The target was peptidoglycan-binding protein CsiV from Panacagrimonas.

Target sequence: MKSASVSRWSPCFLSLVLLLASTCAHAETWRVDLIVFRFLGGIDERGRLPQAPGLAGAIELDNASALSAAGITVLPDADFGLNDQWSKLKSSPQFKPLIRIAWTQNDPPVENGPRLHLMAGSKLKIRDEQGLGEREFQEVDGTVALHLGRFLHLDAAMIFTSPGEPAQSWMLSESRKMRSEELHHLDSPRLGLITKVSKWGPGLTSTVPAATP

Starting nanobody (VHH), numbered sequentially: QVQLQESGGGLVQAGGSLRLSCAASGHSPNVGFMGWFRQAPGKEREFVGAINIIFDFNSYADSVKDRFTISRDNAKNTVYLEMNNLKPEDTAVYYCAAKTYQGSQPSPNPPKYYWGQGTQVTVSS

The predicted pose of the binder on its target:
Amino acid sequence: MKSASVSRWSPCFLSLVLLLASTCAHAETWRVDLIVFRFLGGIDERGRLPQAPGLAGAIELDNASALSAAGITVLPDADFGLNDQWSKLKSSPQFKPLIRIAWTQNDPPVENGPRLHLMAGSKLKIRDEQGLGEREFQEVDGTVALHLGRFLHLDAAMIFTSPGEPAQSWMLSESRKMRSEELHHLDSPRLGLITKVSKWGPGLTSTVPAATP
Amino acid sequence: QVQLQESGGGLVQAGGSLRLSCAASGHSPNVGFMGWFRQAPGKEREFVGAINIIFDFNSYADSVKDRFTISRDNAKNTVYLEMNNLKPEDTAVYYCAAKTYQGSQPSPNPPKYYWGQGTQVTVSS
């Protein structure tokens, strides 16, 4: 038997800890660690009218089937990274950490990666400008996405909305070219984002099983 | 208000090394980044590298990564740019810069960047 179909099974049939099983996955798996935080002090760079993010097609973190279909595994809280950055933010009178998350992602697409819906803070009820009553906004609301075309990119579109007279929104909107294993700090008027992307696999060591999907 | 003074520029042969210093004076508690830009004749000012003061890590432009190193001496309020294996393409005026993080102190419209006067680096072939 000398079929071409036999040649494809060799990496898949080596299900032991050998590197050949890894080629069967065709996966280049990446880990993203990410913190969203805001600045507590200062004034008064003006915001925009309250805005909600575009969430069409975004994946909710509690939607296990959509996450799995996108090749995404959200790590448990105990496995989140960026401990030093988290600690600095928590102890600072100038910053408030809002969101901390880590996930792994198989084969990030070339463009427009799967968008994860991230949110924090309170729900706000803000008077509708058209007089139709009140609209609801999430205090911190938006999406992040990892894609890998020529370069690894993290796309962030996060909105902070404050109540007040008038209520206002500020945006962090950026596509950042990422380098593996390096910290990146995305800065905006009210929100900051500190993140790191790293290669994920058995030899790169985490408590997260590399063979899970 | 932050004032920045560069020093250490000069003429050096290709393959050589040079160390630039940037002494900061004055005070702004909102400075989150300090680093270096450069501008060659007829070109736009370009990012070279910076240290993130909030989280204590460095970033570099691809063209200088592994050749240039930024360090900071908090006691002297000074940031350094160590330039090794210099190339003629590194010839430029080098500017020290400090950037405030947004959402800063209550001062209407603070400058996002503070700039030094620049120091000339010339790399001869």
């Amino acid at each position: 038997m000398k079929s071409a179909s036999v040649s494809r099974w060799s990496p898949c049939f080596l299900s032991l800890v050998l590197l050949l099983a890894s080629t069967c996955a065709h996966a280049e798996t990446w880990r993203v660690d990410l913190i969203v935080f805001r600045f507590l002090g200062g004034i008064d760079e003006r915001g925009r009218l309250p805005q909600a993010p575009g969430l069409a097609g975004a994946i909710e973190l509690d939607n296990a089937s959509a996450l799995s279909a996108a090749g995404i595994t959200v790590l448990p809280d105990a496995d989140f990274g960026l401990n030093d950055q988290w600690s600095k933010l928590k102890s600072s009178p100038q910053f408030k950490p809002l969101i901390r998350i880590a996930w792994t992602q198989n084969d990030p697409p070339v463009e427009n990666g799967p968008r994860l819906h991230l949110m924090a803070g309170s729900k706000l009820k803000i008077r509708d400008e058209q007089g139709l009553g009140e609209r609801e906004f999430q205090e911190v609301d938006g999406t992040v996405a990892l894609h890998l075309g020529r370069f690894l990119h993290l796309d962030a579109a996060m909105i902070f909305t404050s109540p007040g007279e008038p209520a206002q929104s500020w945006m962090l909107s950026e596509s950042r070219k990422m380098r593996s294993e390096e910290l990146h700090h995305l800065d905006s008027p009210r929100l900051g984002l500190i993140t790191k992307v790293s290669k994920w696999g058995p030899g790169l060591t985490s408590t997260v099983p590399a063979a899970t999907p | 208000q932050v004032q920045l003074q560069e020093s250490g520029g000069g003429l050096v042969q290709a393959g050589g090394s040079l160390r630039l210093s940037c002494a900061a004076s004055g005070h702004s508690p909102n400075v989150g980044f300090m680093g270096w830009f450069r501008q060659a004749p007829g070109k736009e000012r370009e990012f070279v590298g910076a240290i993130n003061i909030i989280f204590d890590f460095n970033s570099y432009a691809d063209s200088v990564k592994d050749r240039f190193t930024i360090s900071r001496d908090n006691a002297k309020n000074t940031v350094y740019l160590e330039m090794n294996n210099l190339k003629p393409e590194d010839t430029a005026v080098y500017y020290c810069a400090a950037k405030t993080y947004q959402g800063s102190q209550p001062s209407p419209n603070p400058p996002k960047y503070y700039w030094g006067q620049g120091t000339q680096v010339t790399v001869s072939s």

All structures and binding outcomes were computed, not measured.

## Mutant 1

F33N/F55L/P106Y was predicted to bind far worse than the starting design and was discarded. It could not be placed reliably on the target. Originally, F55 in CDR2 filled a largely hydrophobic site formed by target F37, Q85, L89, H185 and I194, F33 in CDR1 rested on target H185, and P106 in CDR3 was peripheral. Losing aromatic surface may have been responsible.

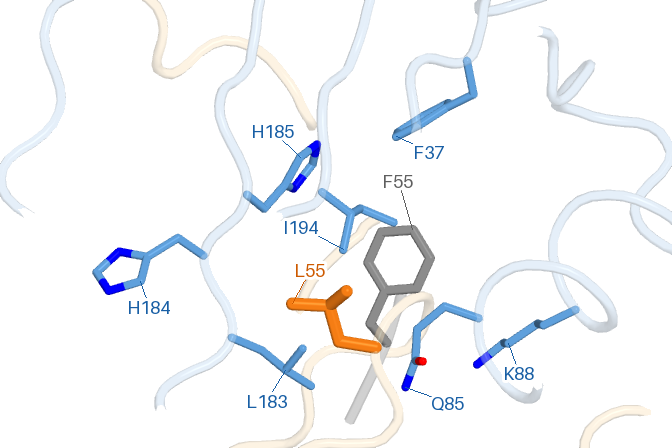
F55L (old side chain gray, new orange) near target F37, Q85, H185 and I194 (blue). Only one of the repeated predictions is pictured each time, with dashes for its possible hydrogen bonds; some don't hold up in repeat predictions, and the text doesn't count them.

## Mutant 2

P29H/F33Y/Y101P was predicted to be neutral, so the starting design was retained. In CDR3, Y101 had contacted target F39 and F95 and hydrogen-bonded to Q94, whereas proline lay against D187 and S188 in a shifted pose. Both new CDR1 residues only grazed the target. Salt bridges from binder D56 and K99 to target K88 and D187, respectively, may have offset the lost contacts.

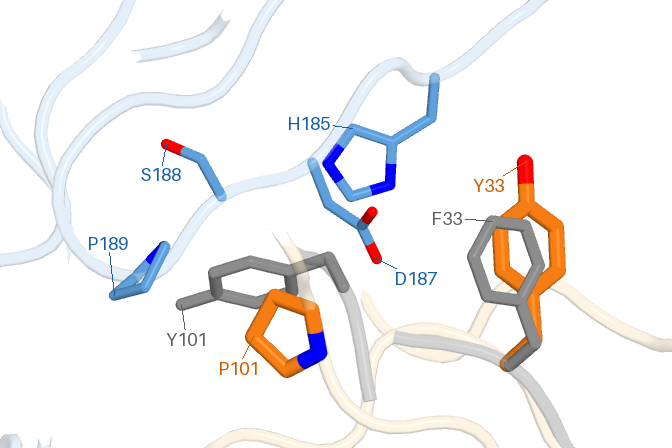
Y101P/F33Y near target H185, D187 and S188, with the old binder superimposed on the new pose.

## Mutant 3

With G32I/Q102G/G103S, predicted binding was stronger, and this became the best design so far. In CDR1, isoleucine reached target D187, where glycine had made no stable contact. CDR3 gave up backbone hydrogen bonds to target D187 and P189, but its K99 gained a salt bridge to D187. The added packing and charge pairing plausibly outweighed the losses, although no mutation was isolated.

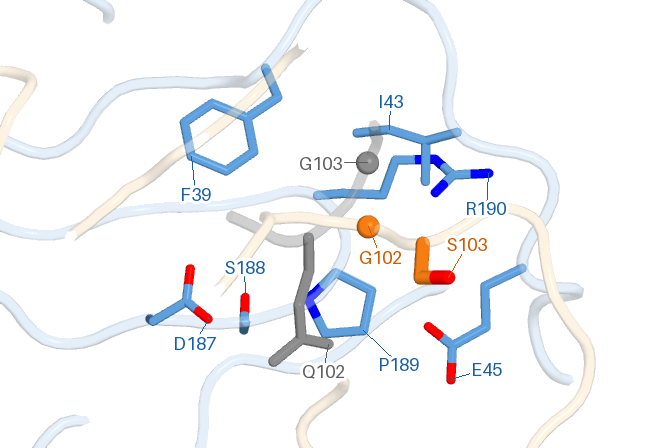
Q102G/G103S near target I43, D187, S188 and P189.

## Mutant 4

I32S/D56N/F57K was computed to be highly unfavorable relative to mutant 3, which was kept. No reliable complex was obtained. The mutations removed the isoleucine beside target D187, the CDR2 charge paired with target K88, and the CDR2 ring lying on target L183, H184 and I194. Lysine probably suited that largely nonpolar surface poorly.

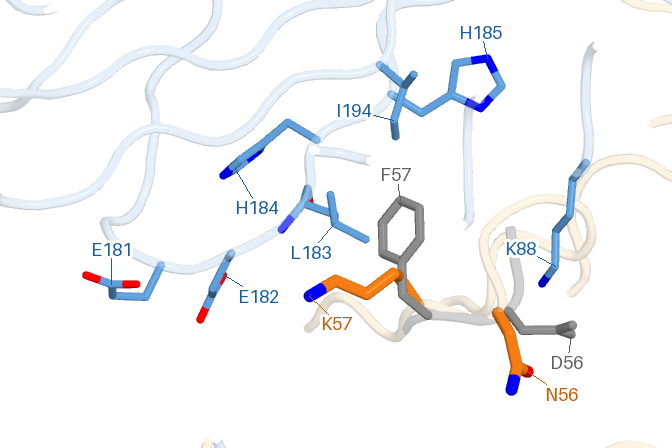
F57K/D56N superimposed on the earlier pose, near target K88, L183, H184 and I194.

## Mutant 5

F57S/Y101I reduced predicted binding and was not carried forward. Serine at binder position 57 kept only a faint contact with target L183 and lost H184 and I194. Because isoleucine at 101 preserved the contact with target F39, the missing F57 ring was the likelier cause.

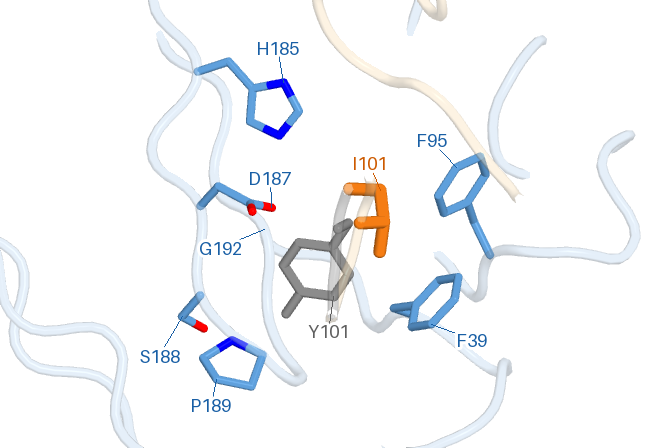
Y101I near target F39, F95 and D187.

## Mutant 6

Y101R/P106L was predicted to be beneficial and replaced mutant 3 as the best design so far. Binder R101 still lay against target F39 and added hydrogen bonds to the backbone of G41 and P189, despite the nearby positive charge of R190. Arginine can do both because its aliphatic stem ends in hydrogen-bond donors. Binder L106, unlike the proline, contacted target M171 and made a backbone hydrogen bond to R48. The pose shifted and binder K65 and K99 lost their salt bridges, a cost that either mutation may have repaid.

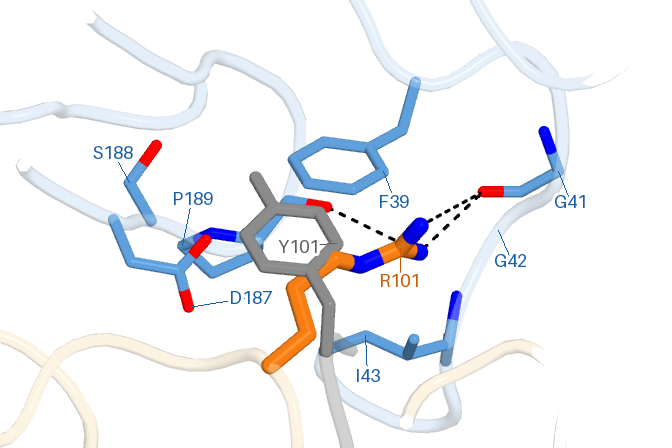
Y101R near target F39, G41 and P189.

## Mutant 7

Predicted binding was much weaker for D56Y/F57V, and mutant 6 was retained. Tyrosine at 56 could not maintain the salt bridge to target K88, while valine at 57 reached target L183 but no longer H184 or I194. Hydrophobicity without sufficient size may have been inadequate at 57, though the lost charge could also have contributed.

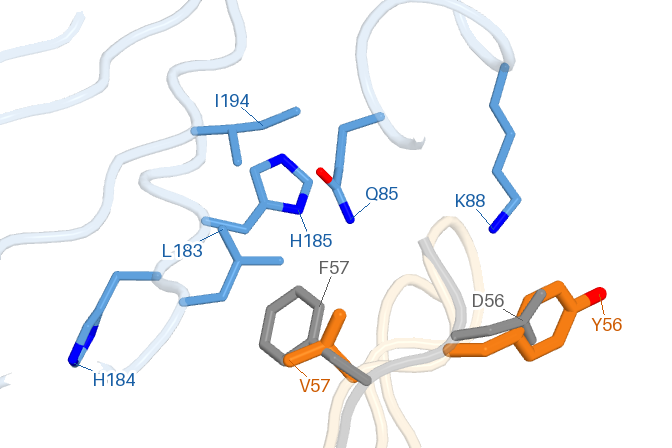
F57V/D56Y near target K88, L183, H184 and I194.

## Mutant 8

The CDR2 mutant N52L/I54W/F55W was predicted to bind worse and was set aside. Leucine lost the hydrogen bond from binder N52 to target H185. Both tryptophans made broader contacts, including a hydrogen bond from W55 to that histidine, but the binder moved and its F57 separated from target H184 and I194. The added bulk appeared to disturb the fit of the loop.

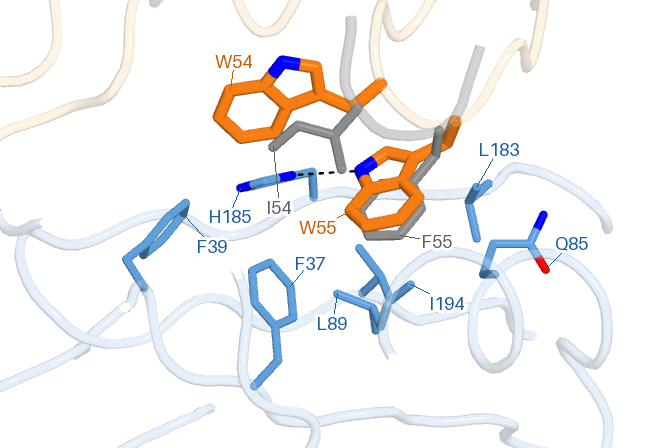
F55W/I54W near target F37, F39, L89 and H185.

## Mutant 9

F55L/S104R was predicted to be deleterious and was rejected. Leucine retained target Q85, L89 and I194 and gained a backbone hydrogen bond to K88, but lost F37. Binder F57 also lost target I194. Position 104 in CDR3 had no stable contact before or after, which pointed to the loss of ring-to-ring packing at 55.

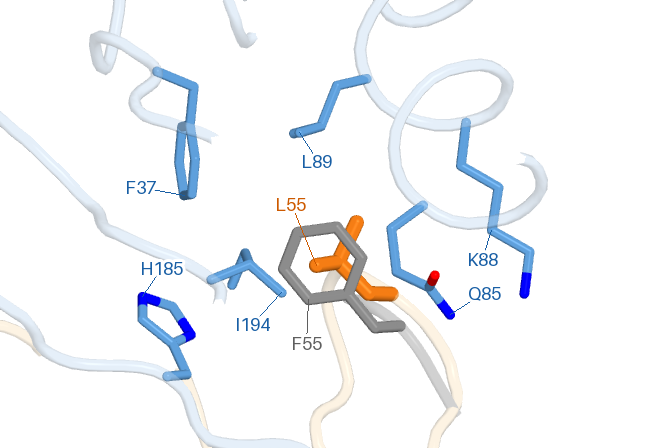
F55L near target F37, Q85, L89 and I194.

## Mutant 10

For I54R/F55L/L106E, predicted binding was sharply reduced, leaving mutant 6 in place. The binding mode was uncertain. Besides removing the F55 ring, the mutations placed charges where binder I54 had met target F39 and F95 and binder L106 had met target M171. Such nonpolar partners would be expected to compensate poorly for stripping water from a charge.

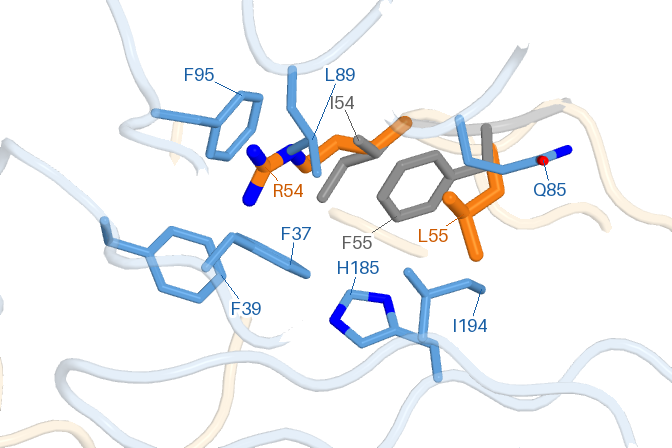
F55L/I54R superimposed on the earlier pose, near target F37, F39, L89 and F95.

## Mutant 11

N52F/F57I was computed to be strongly unfavorable and was dropped. Binder F52 exchanged the hydrogen bond to target H185 for packing against F37, F95 and H185, while binder I57 retained only target L183. In the altered pose, binder F55 lost target F37 and binder D56 lost its salt bridge, suggesting that the new ring competed with existing CDR2 contacts.

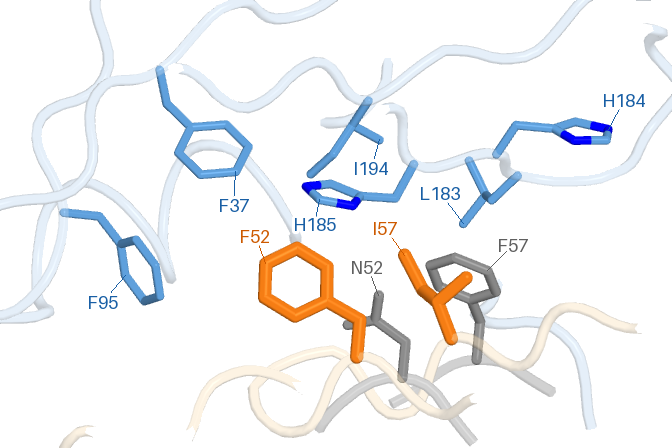
F57I/N52F near target F37, F95, L183 and H185.

## Mutant 12

F33Y/R101I left predicted binding essentially unchanged, and mutant 6 remained the best design so far. Isoleucine traded the arginine's hydrogen bonds for wider nonpolar contact with target F39, I43 and F95. Binder K99 regained its salt bridge as D56 lost its own, and these exchanges apparently balanced. Either ring at 33 merely brushed target H185.

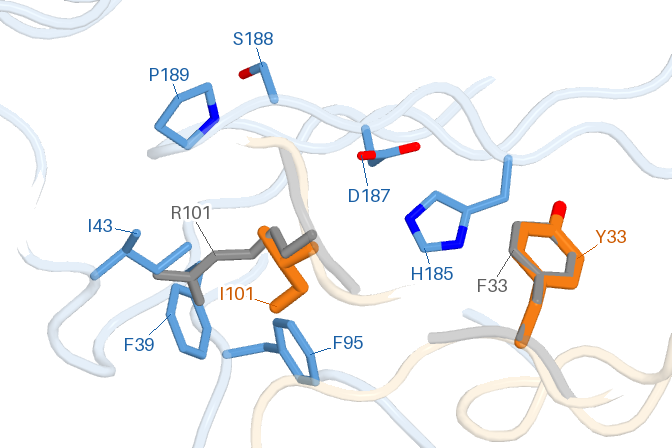
R101I/F33Y near target F39, I43, F95 and H185.

## Mutant 13

F33N/G102L/S104R improved predicted binding and became the best design so far. Leucine at 102 replaced a backbone hydrogen bond to target D187 with hydrophobic contact to I43. The binder repositioned, so that its P29 met target G42, its K99 paired with target D187, and its S103 made a backbone hydrogen bond to target E45. Neither N33 nor R104 engaged the target consistently, making L102 a plausible but unproven source of the gain.

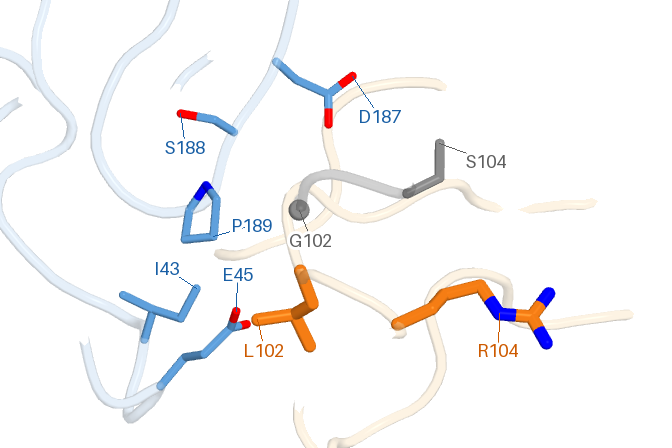
G102L/S104R near target I43, E45 and D187.

## Mutant 14

V31I/N52F/I53W was predicted to bind far worse than mutant 13 and was not adopted. No dependable pose emerged. Binder V31 in CDR1 and I53 in CDR2 had lacked stable target contacts, so their roles were unexplained. Losing the N52 hydrogen bond to target H185, or crowding the loops, could have been responsible.

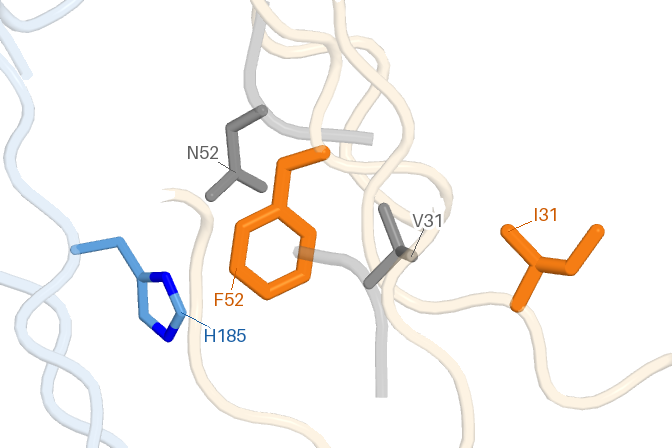
N52F/V31I with target H185.

## Mutant 15

N52F/F57I/L102G gave much weaker predicted binding, so mutant 13 was kept. Binder F52 settled among target F37, F39, F95 and H185 without the former hydrogen bond, and G102 only skimmed target I43. The pose changed, pulling binder I32 from target H185 and D187. Binder I57 kept the same partners as F57, so its contacts alone did not explain the decline.

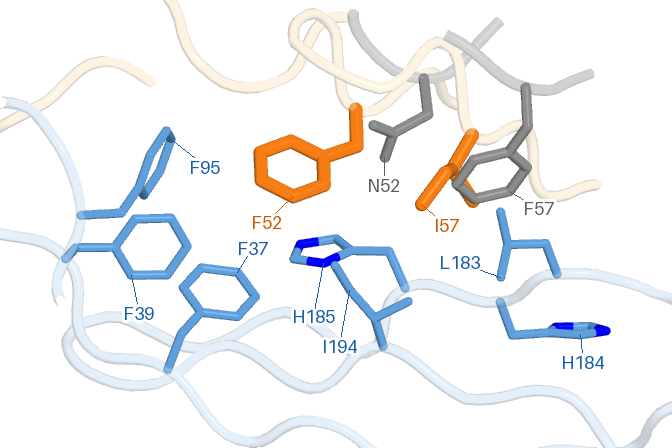
F57I/N52F near target F37, F39, F95, L183 and H185.

## Mutant 16

N52F/F55L/L102G was predicted to be severely deleterious and was discarded. The complex could not be modelled with confidence. The mutant lacked the amide that bonded to target H185, the ring beside target F37 and the leucine against target I43, and any of these losses may have contributed.

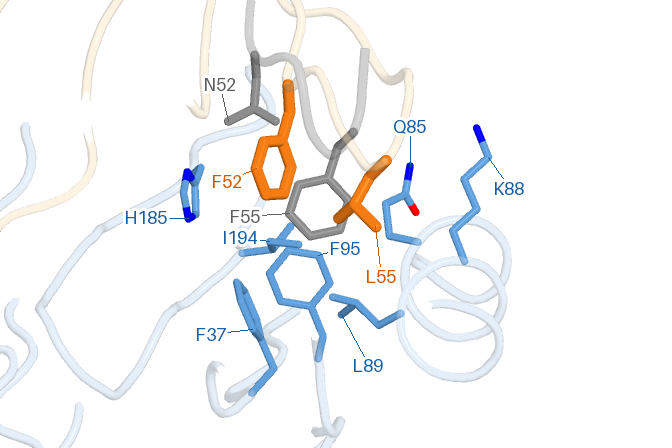
F55L/N52F near target F37, L89, F95 and H185.

## Final design and target preferences

Mutant 13 was the best design overall and was predicted to bind far better than the start, with a confidently modelled interface. It combined mutants 3, 6 and 13, giving the net mutations G32I/F33N/Y101R/Q102L/G103S/S104R/P106L.

Final sequence: QVQLQESGGGLVQAGGSLRLSCAASGHSPNVINMGWFRQAPGKEREFVGAINIIFDFNSYADSVKDRFTISRDNAKNTVYLEMNNLKPEDTAVYYCAAKTRLSRQLSPNPPKYYWGQGTQVTVSS

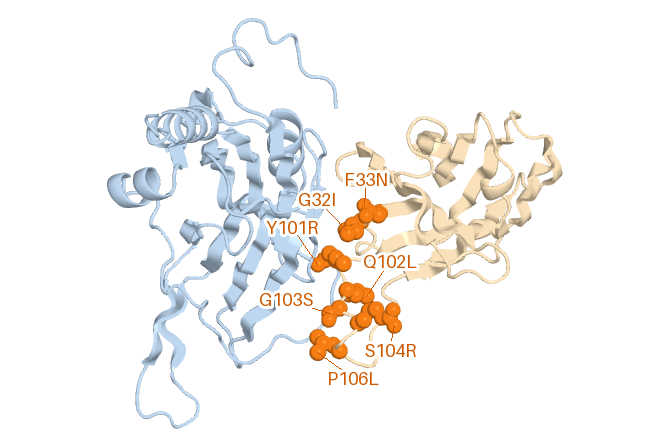
The final complex, with the target pale blue, the binder pale orange and side chains that differ from the start as orange spheres.

The predictions favored keeping the original CDR2 core: a small polar N52 hydrogen-bonded to target H185, a nonpolar I54 against target F39 and F95, and phenylalanines at 55 and 57 covering target F37, L89, L183 and I194. Around it, they favored aliphatic side chains at 32 and 102, the latter against target I43, and a positive K99 near target D187. Position 101 accommodated either arginine or isoleucine against target F39, and position 33 did not need a ring.

The predictions disfavored large hydrophobic residues at 52, extra bulk or charge at 54, leucine or tryptophan at 55, and smaller or charged residues at 57. Because every mutant carried several mutations, these position-specific preferences remained inferences.